# Fitting a nanobody to Vibrio thymidylate kinase

A protein surface that mixes nonpolar side chains, exposed backbone and acidic groups makes competing demands on a binder. Covering the nonpolar parts releases ordered water, but any polar group buried along the way needs a new hydrogen-bonding partner. The site considered here, on thymidylate kinase from Vibrio, poses this problem where a cluster of phenylalanines meets both ends of the chain.

The target sequence is: MFIVIEGVDGAGKSEQISRVCSYFASLGFDVEITREPGGTPAAEAIRSVLLDDSFEEVIHSETEMLLFLASRNQHYKNKIKENLQKGKFVVCDRFEPSTYVYQCMNDNSLFSSYNALKKAIGFKCEPDLTFVLDIPYETYEERMISRGKRNRLDPNGKEDFDKIRNRYKEYCWLNPHAICIDGVGTMDEVFERIKNHLDNESRL

The binder is a nanobody (VHH), with the starting sequence: QLQLVESGGGLVQAGGSMRLSCAASRNIRRYLMGWHRQAPGKQRELVAKILFDATAYADSVKGRFTISRDNTKNTVYLQMNSLKVEDTAVYYCAAERLSDTLTYWGQGTQVTVSS

Backbone model:
């Protein structure tokens, strides 16, 4: 089973990934934890380019999108697919919703191009479940107080944050298998919301 | 409540293959499904389990047995290959809903492996 955990930094993704992993491990299953961009040596090298703040040039959104797709293709074929074929759970920190939100925010035609490229290269991967951790700006700000250096993808103020948050909510509305989880509260309270979706049947 | 009915047991020669089926009376999509076995004079032991498409096996059957499920038929399968005399047992289907710890058991099916 392929599970994706999504949301802004400060939404609690790492804490929930750890709890989901421990849950399935306690049931006696093997769990592979991974992340995007990255997860394999070549995909990690691509990650280094994507996250490098030292370039003194504009990095175009279509260039970023192509690099994310390249990293994702390597990661899926060499790690995710193989672990799924071994009967493991795979839990991934970020996946295609991040590309929809961060790279394709201002250009829906760019996400249409992304989907066309997936088809052209034969990339066939759909997560079984995607959990999007949703938090308001105030919760994000409180949780990010203890964080040191911000990266180039971090939102700049409330208005920018709200655009990212609304884009994630739109993804959940468009994709019924993507579940928007209230990320407010303790990490155990948030995990119980995730666990309730894992334990109970989908709404019919 | 949930009812489980095993089928496909019988007599097989060592080195042979057999497939067990477990039909459920309702949707099992979110159940932890498993096969257990009890040899004469021994305790019941886990053989294999499946949750969604994730699987786990007892060390004694790894590489020889495969658990699978068909949610459209509410059925769980155990494919048993390279059977050994020590695989002789009554095989039970089990189900546990993730929201509670109550275990549902089938009646069992006999598997006898002859040398």
């Amino acid at each position: 089973m392929f599970i994706v955990i999504e949301g802004v930094d400060g939404a609690g993704k790492s804490e929930q990934i750890s709890r989901v992993c421990s849950y399935f491990a306690s049931l006696g299953f093997d769990v592979e934890i991974t992340r995007e961009p990255g997860g394999t040596p070549a995909a990690e090298a691509i990650r280094s380019v994507l996250l490098d703040d030292s370039f003194e040039e504009v990095i175009h959104s279509e260039t970023e999108m192509l690099l994310f797709l390249a990293s994702r293709n390597q990661h899926y074929k060499n790690k995710i697919k193989e672990n799924l074929q071994k009967g493991k759970f795979v839990v991934c920190d970020r996946f295609e919703p991040s590309t929809y939100v961060y790279q394709c925010m201002n250009d829906n035609s760019l996400f249409s191009s992304y989907n066309a490229l997936k088809k052209a290269i034969g990339f066939k991967c759909e997560p079984d479940l995607t959990f999007v951790l949703d938090i308001p700006y105030e919760t994000y700000e409180e949780r990010m107080i203890s964080r040191g250096k911000r990266n180039r993808l971090d939102p700049n103020g409330k208005e920018d944050f709200d655009k990212i948050r609304n884009r994630y909510k739109e993804y959940c509305w468009l994709n019924p298998h993507a579940i928007c989880i209230d990320g407010v509260g303790t990490m155990d309270e948030v995990f119980e919301r995730i666990k309730n979706h894992l334990d109970n049947e989908s709404r019919l | 409540q949930l009812q489980l009915v095993e089928s496909g047991g019988g007599l097989v020669q060592a080195g042979g293959s057999m497939r067990l089926s477990c039909a459920a009376s309702r949707n099992i999509r979110r159940y932890l499904m498993g096969w257990h076995r009890q040899a004469p004079g021994k305790q019941r032991e886990l053989v294999a389990k499946i949750l969604f498409d994730a699987t786990a096996y007892a060390d004694s059957v790894k590489g020889r047995f495969t658990i699978s499920r068909d949610n459209t038929k509410n059925t769980v399968y155990l494919q048993m290959n390279s059977l050994k005399v020590e695989d002789t047992a009554v095989y039970y289907c089990a189900a546990e809903r993730l929201s509670d710890t109550l275990t549902y058991w089938g009646q069992g099916t006999q598997v006898t492996v002859s040398s």

Residues are numbered sequentially along each chain, without an antibody numbering scheme. All structures and binding outcomes here are computer predictions, and none has been measured. Each mutant is made from the best design so far, called the template, and is compared with it.

## CDR2 and the aromatic patch

The replacement A54F puts a benzyl side chain in place of a methyl group in the binder's CDR2, where Ala54 rests against target Phe29 and Phe89. The predicted loss is large. The mutant cannot be placed on the target with confidence, so there are no new contacts to interpret. A reasonable inference is that alanine occupies a space too shallow for a ring. The starting design remains the template.

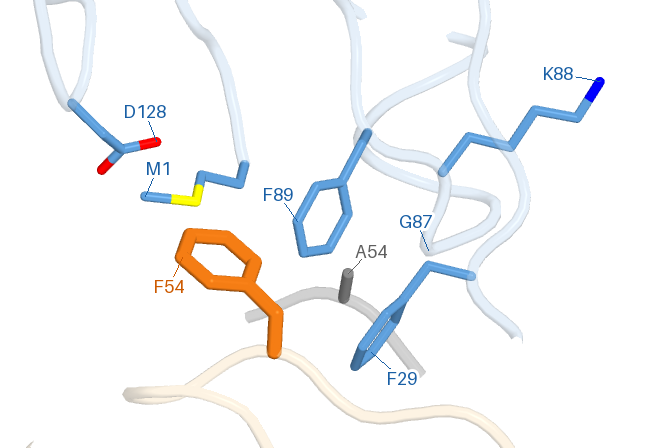
A54F is shown with the old side chain in gray, the new one in orange and target residues, including Phe29 and Phe89, in blue. The close-ups each come from a single predicted structure, whose polar contacts are dashed; the description keeps to bonds found in a majority of the models.

In the same loop, F52L exchanges an aromatic side chain for a smaller, branched one. Binder Phe52 lies against target Met1 and Phe89. This mutant is a far poorer predicted binder, and it too lacks a reliable bound arrangement. Since leucine is also nonpolar, hydrophobicity alone seems insufficient, and the reach or flat face of the ring probably matters. Phenylalanine stays.

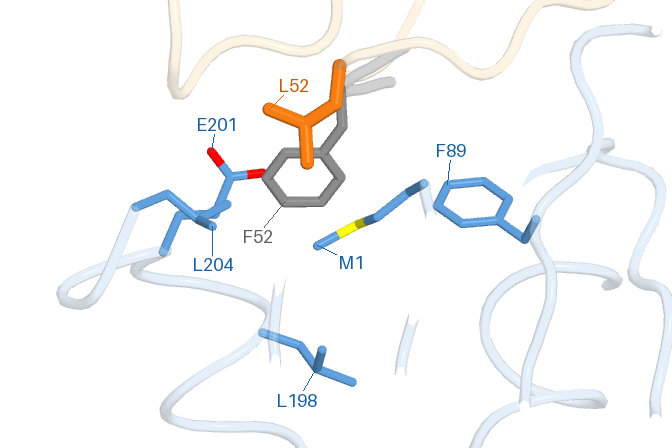
F52L is shown with target Met1, Phe89, Leu198, Glu201 and Leu204.

## CDR1 and CDR3 along the helices

Binder Arg30, in CDR1, donates hydrogen bonds to the backbone of target His197 and Leu198 and leans on Glu201. With R30Y, predicted affinity is lower. The tyrosine contacts target Asn200 but makes neither bond. Carbonyl oxygens near the end of a helix often lack partners, and a long, positively charged arginine probably serves them better than a rigid phenol. The template is unchanged.

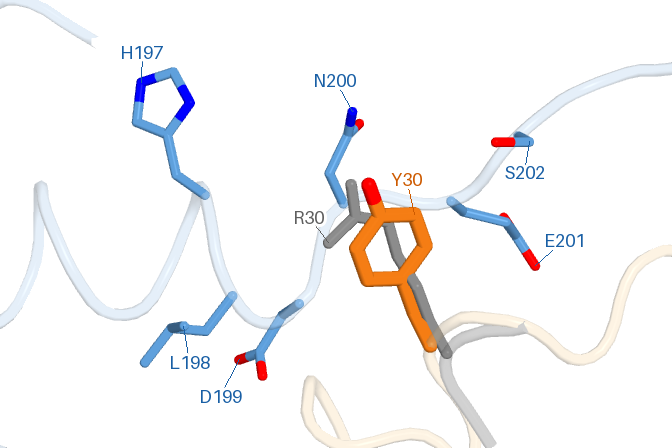
R30Y is shown beside the target segment from His197 to Ser202.

E96R reverses a charge in CDR3, where binder Glu96 has no persistent contact with the target. The mutant comes out ahead in the prediction. Arg96 only grazes target Leu27, while elsewhere binder Phe52 gains a contact with target Leu204. So light a touch hardly explains the result. Exchanging a negative charge for a positive one may suit a site bearing acidic residues, or it may alter how the loops settle. E96R enters the template.

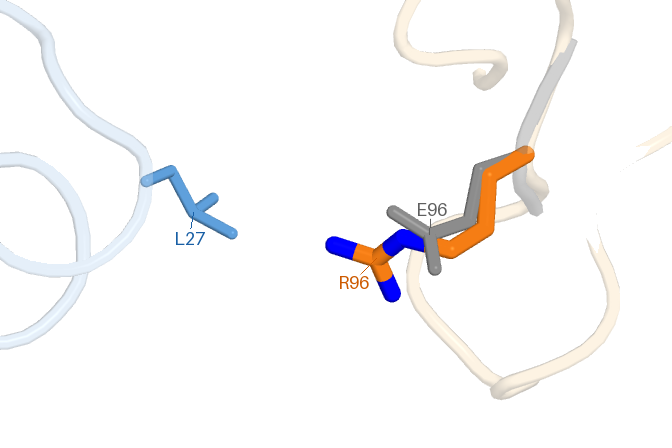
E96R is shown with target Leu27.

Further along CDR3, S99Y enlarges a serine that only brushes target Asp199 and Asn200. The replacement is predicted to be damaging. Tyr99 does make fuller contact, lying against target Lys195 and Asp199, but these charged residues are normally well hydrated. Covering them with a bulky ring may cost more than the packing returns, and the replacement is not kept.

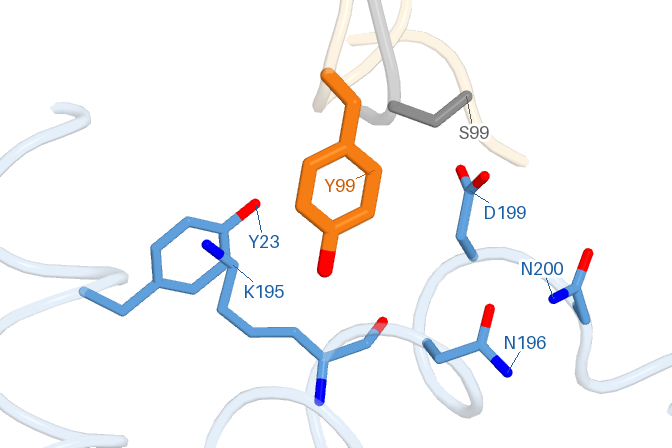
S99Y is shown with target Tyr23, Lys195, Asn196, Asp199 and Asn200.

R30W places an indole in CDR1. In the current template, binder Arg30 bonds to the backbone of target Leu198, Asn200 and Glu201 and also rests against the latter two. The result is a predicted loss. Trp30 lies against target Leu198 and Asn200 without those hydrogen bonds. The backbone of binder Leu98 now bonds to target Tyr23, and binder Ser99 to target Asp199, but binder Phe52 and Leu98 lose their packing with target Leu204 and Asp199, respectively. As with tyrosine, a ring seems a poor substitute for a flexible cation, so Arg30 remains.

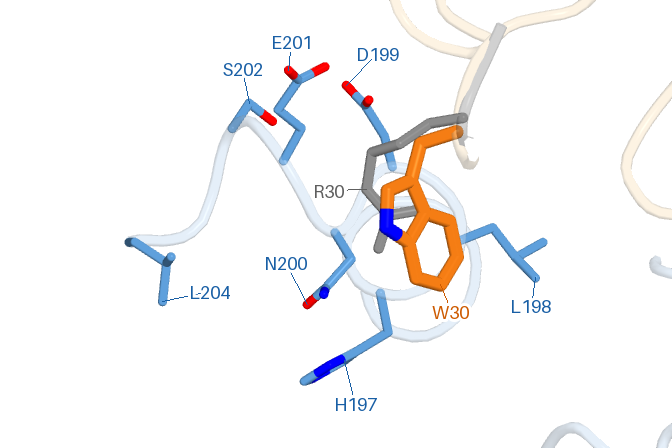
R30W is shown with target residues including Leu198, Asn200 and Glu201.

## CDR2 beside the target's strands

Binder Asp53 touches target Met1 and forms a hydrogen bond with its backbone, but it also sits near the like charge of target Asp128. D53S, which substitutes a small neutral alcohol, is predicted to be tolerated, with essentially no change. Ser53 preserves the hydrogen bond while giving up both the packing and the repulsion, effects that may roughly cancel. The template keeps aspartate.

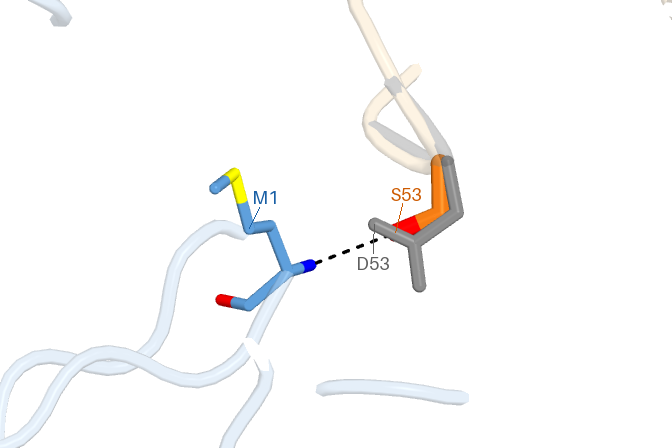
D53S is shown beside target Met1.

I50W introduces a much larger side chain at a CDR2 position where isoleucine makes only glancing contact with target Phe29. Predicted affinity is much lower. Trp50 touches the same residue just as lightly, so the contacts do not explain the loss. One possibility is that Ile50 supports the shape of CDR2 from within the nanobody, in a way that an indole cannot. Isoleucine is retained.

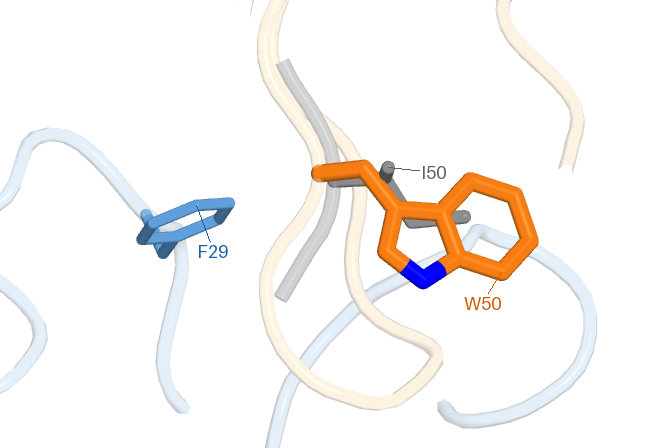
I50W is shown with target Phe29.

D53I puts a branched hydrocarbon in place of the binder aspartate that bonds to target Met1 and lies near Asp128. This mutant comes out far behind in the prediction and is set aside. Ile53 still touches Met1, and the charge repulsion is gone, but so is the hydrogen bond. Serine keeps that bond without the packing and is tolerated, which suggests that the bond is the more valuable interaction. Isoleucine may bury a backbone group while offering it no partner.

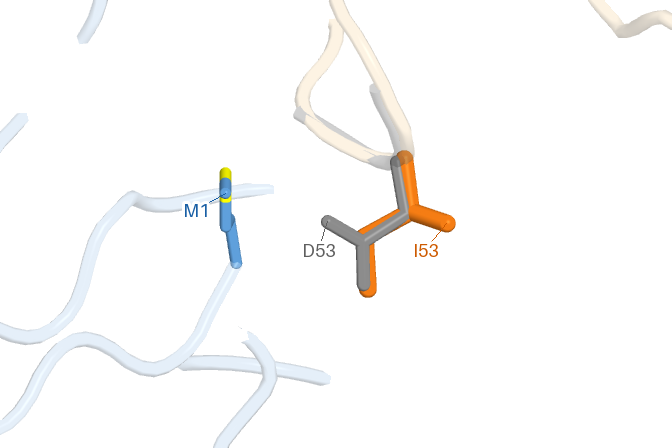
D53I is shown beside target Met1.

A54M places a long, flexible side chain where binder Ala54 meets target Phe29 and Phe89. The replacement is predicted to be severely damaging. Met54 keeps both neighbors and also reaches target Met1, Gly87 and Lys88. In CDR3, Arg97 gains contact with target Asp199, and Leu98 both touches and bonds to target Tyr23. However, binder Leu51 parts from target Phe89, and the hydrogen bond between the backbones of binder Thr55 and target Gly87 disappears. Taken with A54F, this suggests that bulk here wedges CDR2 out of position, a cost that added contacts do not repay. Ala54 stays.

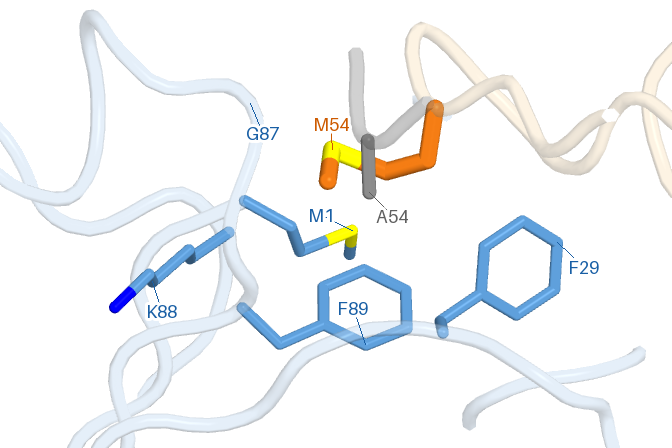
A54M is shown with target Met1, Phe29, Gly87, Lys88 and Phe89.

## CDR3 facing the C-terminal helix

S99G removes the side chain of binder Ser99, which skims target Asp199 and Asn200. The replacement is predicted to be advantageous. Gly99 has only faint contact with target Tyr23 and Asp199, so new packing is an unlikely cause. Glycine takes little room and allows backbone angles that are difficult for other residues, and either property could let CDR3 sit more comfortably. The template now carries E96R+S99G.

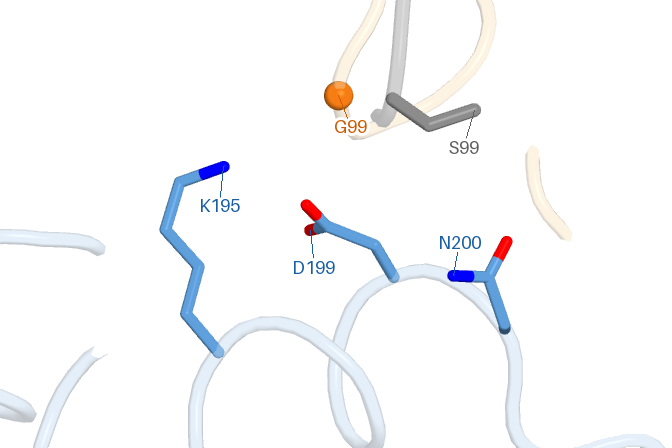
S99G is shown with target Lys195, Asp199 and Asn200.

G99D adds a carboxylate at that same position, where glycine lightly touches target Tyr23 and Asp199. The mutant is a poorer predicted binder. Binder Asp99 presses against target Asp199, bringing like charges together. Repulsion may contribute, although the loss with neutral tyrosine and the gain on removing serine point to a broader preference for a small, flexible residue. Glycine is kept.

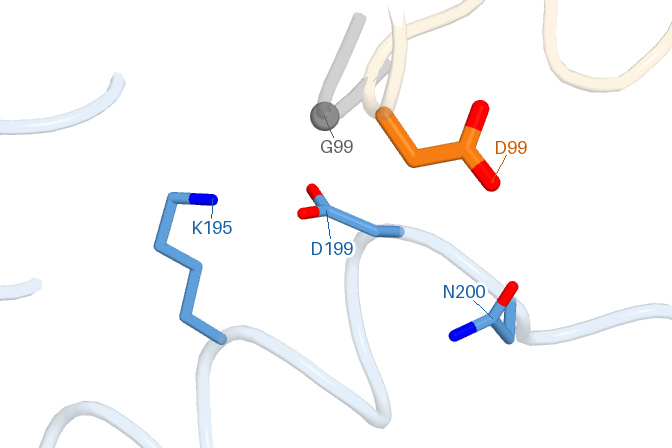
G99D is shown with target Lys195, Asp199 and Asn200.

## The hydrophobic patch and its polar rim

D53T replaces the binder aspartate next to target Met1 and Asp128 with a residue that branches like isoleucine and carries a hydroxyl like serine. Predicted affinity is about the same. Thr53 retains the hydrogen bond to the Met1 backbone, without the packing or the charge repulsion. Branching alone therefore seems unlikely to explain the isoleucine result, since the outcomes at this position follow the hydrogen bond. Asp53 remains in the template.

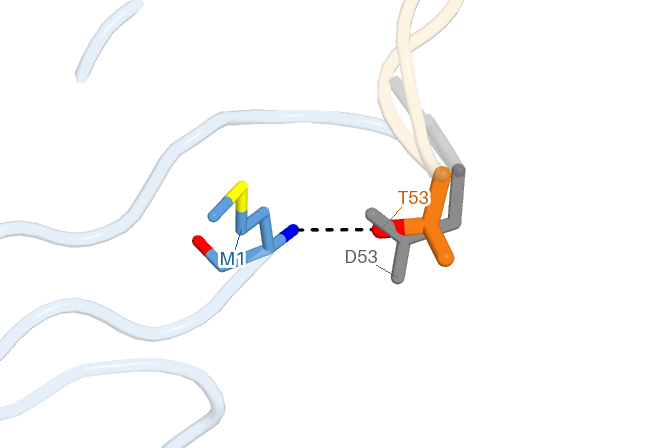
D53T is shown beside target Met1.

Binder Lys49, in CDR2, bonds to the backbone of target Leu27 and lies along Gly28 and Phe29. K49R, which conserves the positive charge, comes out level in the prediction. Arg49 makes the same bond and rests on target Leu27 and Phe29, and binder Asp53 is no longer close to target Asp128. Either long cation can apparently supply a nonpolar stem and a hydrogen-bond donor at its tip. The template keeps lysine.

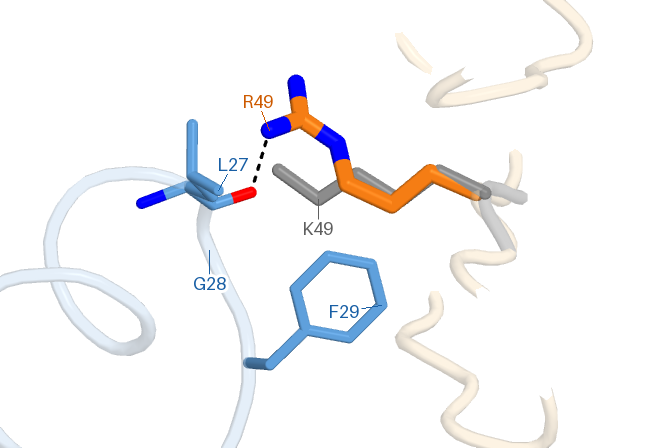
K49R is shown with target Leu27, Gly28 and Phe29.

L51M exchanges a branched side chain for an unbranched one where binder Leu51 nestles among target Phe24, Phe29 and Phe89. A predicted loss follows. Met51 keeps those partners and adds target Leu27, while binder Arg30 gains a bond to the backbone of target Asp199. The contacts offer no clear explanation. Methionine may lose more conformational freedom on binding, or fill the space less snugly. Leucine stays.

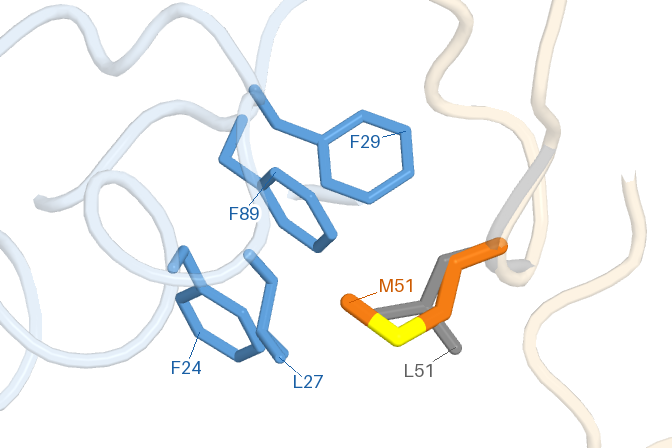
L51M is shown among target Phe24, Leu27, Phe29 and Phe89.

In CDR1, L32Y puts a phenol where binder Leu32 meets target Phe29. The mutant comes out behind in the prediction. Tyr32 contacts target Leu27 and Phe29 and bonds to the Leu27 backbone, but binder Ala56 loses its hold on Phe29. The larger ring probably disturbs the shared packing around that phenylalanine by more than the new bond is worth, and the template is left as it is.

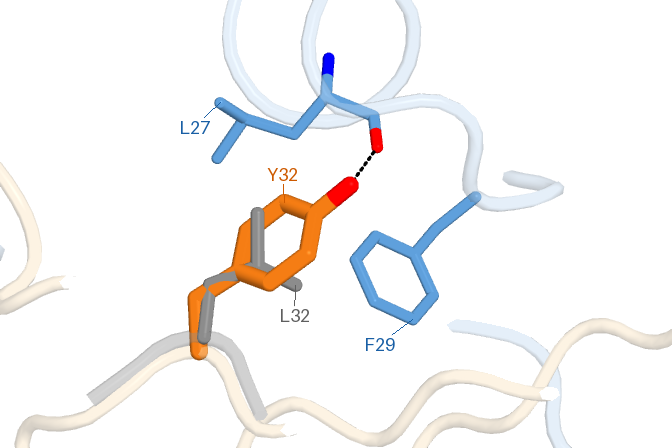
L32Y is shown with target Leu27 and Phe29.

A56L enlarges binder Ala56, a CDR2 residue that also sits against target Phe29. Predicted affinity is lower. Despite its size, Leu56 makes only marginal contact with target Gly28 and Phe29. The likely reason is that a methyl group fits closely here, whereas a longer chain must turn away or push the surfaces apart. Alanine is retained.

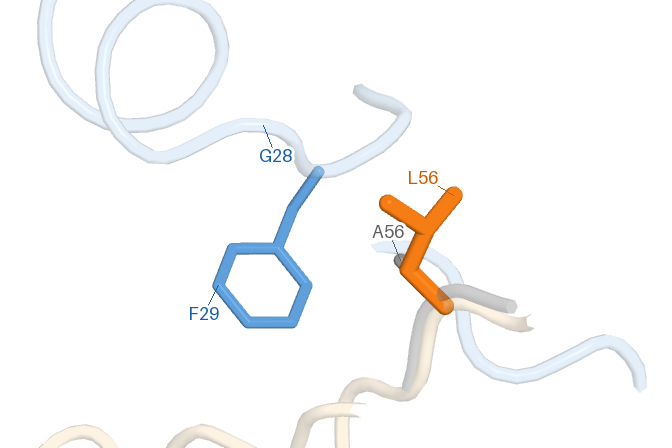
A56L is shown with target Gly28 and Phe29.

F52W extends the aromatic surface of binder Phe52, which in this template touches target Met1, Phe89 and Leu204. The mutant is a better predicted binder. Trp52 preserves those contacts and also reaches target Phe24 and Glu201. Binder Arg30 meanwhile gains contact with target Ser202 and loses its bond to the Glu201 backbone. The order of leucine, phenylalanine and tryptophan suggests that this space rewards a broad, flat side chain spanning the aromatic patch and the target's C-terminal tail. F52W is carried forward.

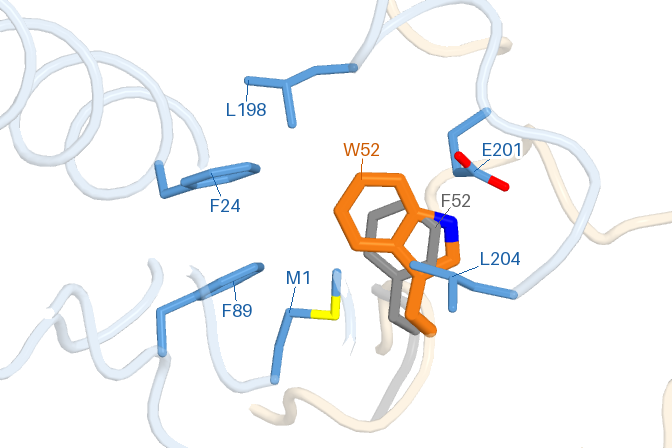
F52W is shown with target Met1, Phe24, Phe89, Leu198, Glu201 and Leu204.

## The interface as a whole

The best design of the series is F52W+E96R+S99G. Its predicted affinity is much higher than that of the starting design, and its interface is modelled with confidence.

Its sequence is: QLQLVESGGGLVQAGGSMRLSCAASRNIRRYLMGWHRQAPGKQRELVAKILWDATAYADSVKGRFTISRDNTKNTVYLQMNSLKVEDTAVYYCAARRLGDTLTYWGQGTQVTVSS

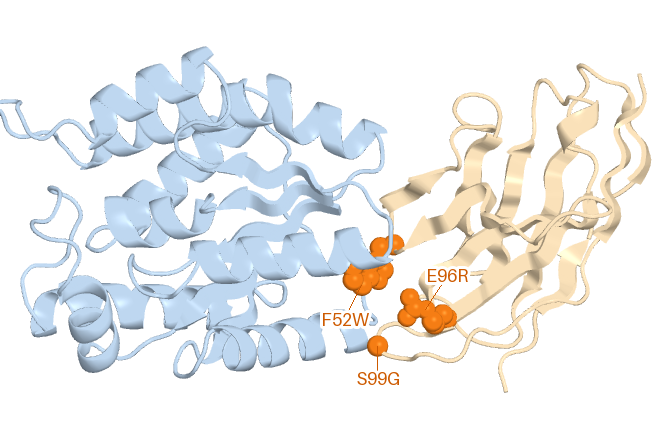
The whole final complex is shown with the target in pale blue, the binder in pale orange and the side chains that differ from the start as orange spheres.

The predictions favor a binder whose CDR2 fits closely over target Phe24, Phe29 and Phe89. This calls for a large aromatic residue at binder position 52, leucine at 51 and alanines at 54 and 56, supported by Ile50 and by Leu32 from CDR1. Around this core, they favor hydrogen bonds to the target backbone: from lysine or arginine at 49 to Leu27, from aspartate, serine or threonine at 53 to Met1, and from the main chain of binder Thr55 to Gly87.

At the flanks, arginine is preferred to an aromatic residue at binder position 30, although in the final model it rests against target Asn200 and Ser202 without its earlier hydrogen bonds. Binder Arg29 and framework Arg69 also engage the target's tail, and Leu98 meets target Asp199, but none of these three is varied. In CDR3, the predictions favor arginine over glutamate at 96 and glycine at 99.

They disfavor added bulk at binder positions 32, 50, 54 and 56, methionine at 51, leucine at 52, a side chain unable to hydrogen-bond at 53, and tyrosine or aspartate at 99. On the hydrophobic patch, a larger side chain brings a predicted gain only at position 52, and elsewhere the predictions favor preserving the close fit of compact residues.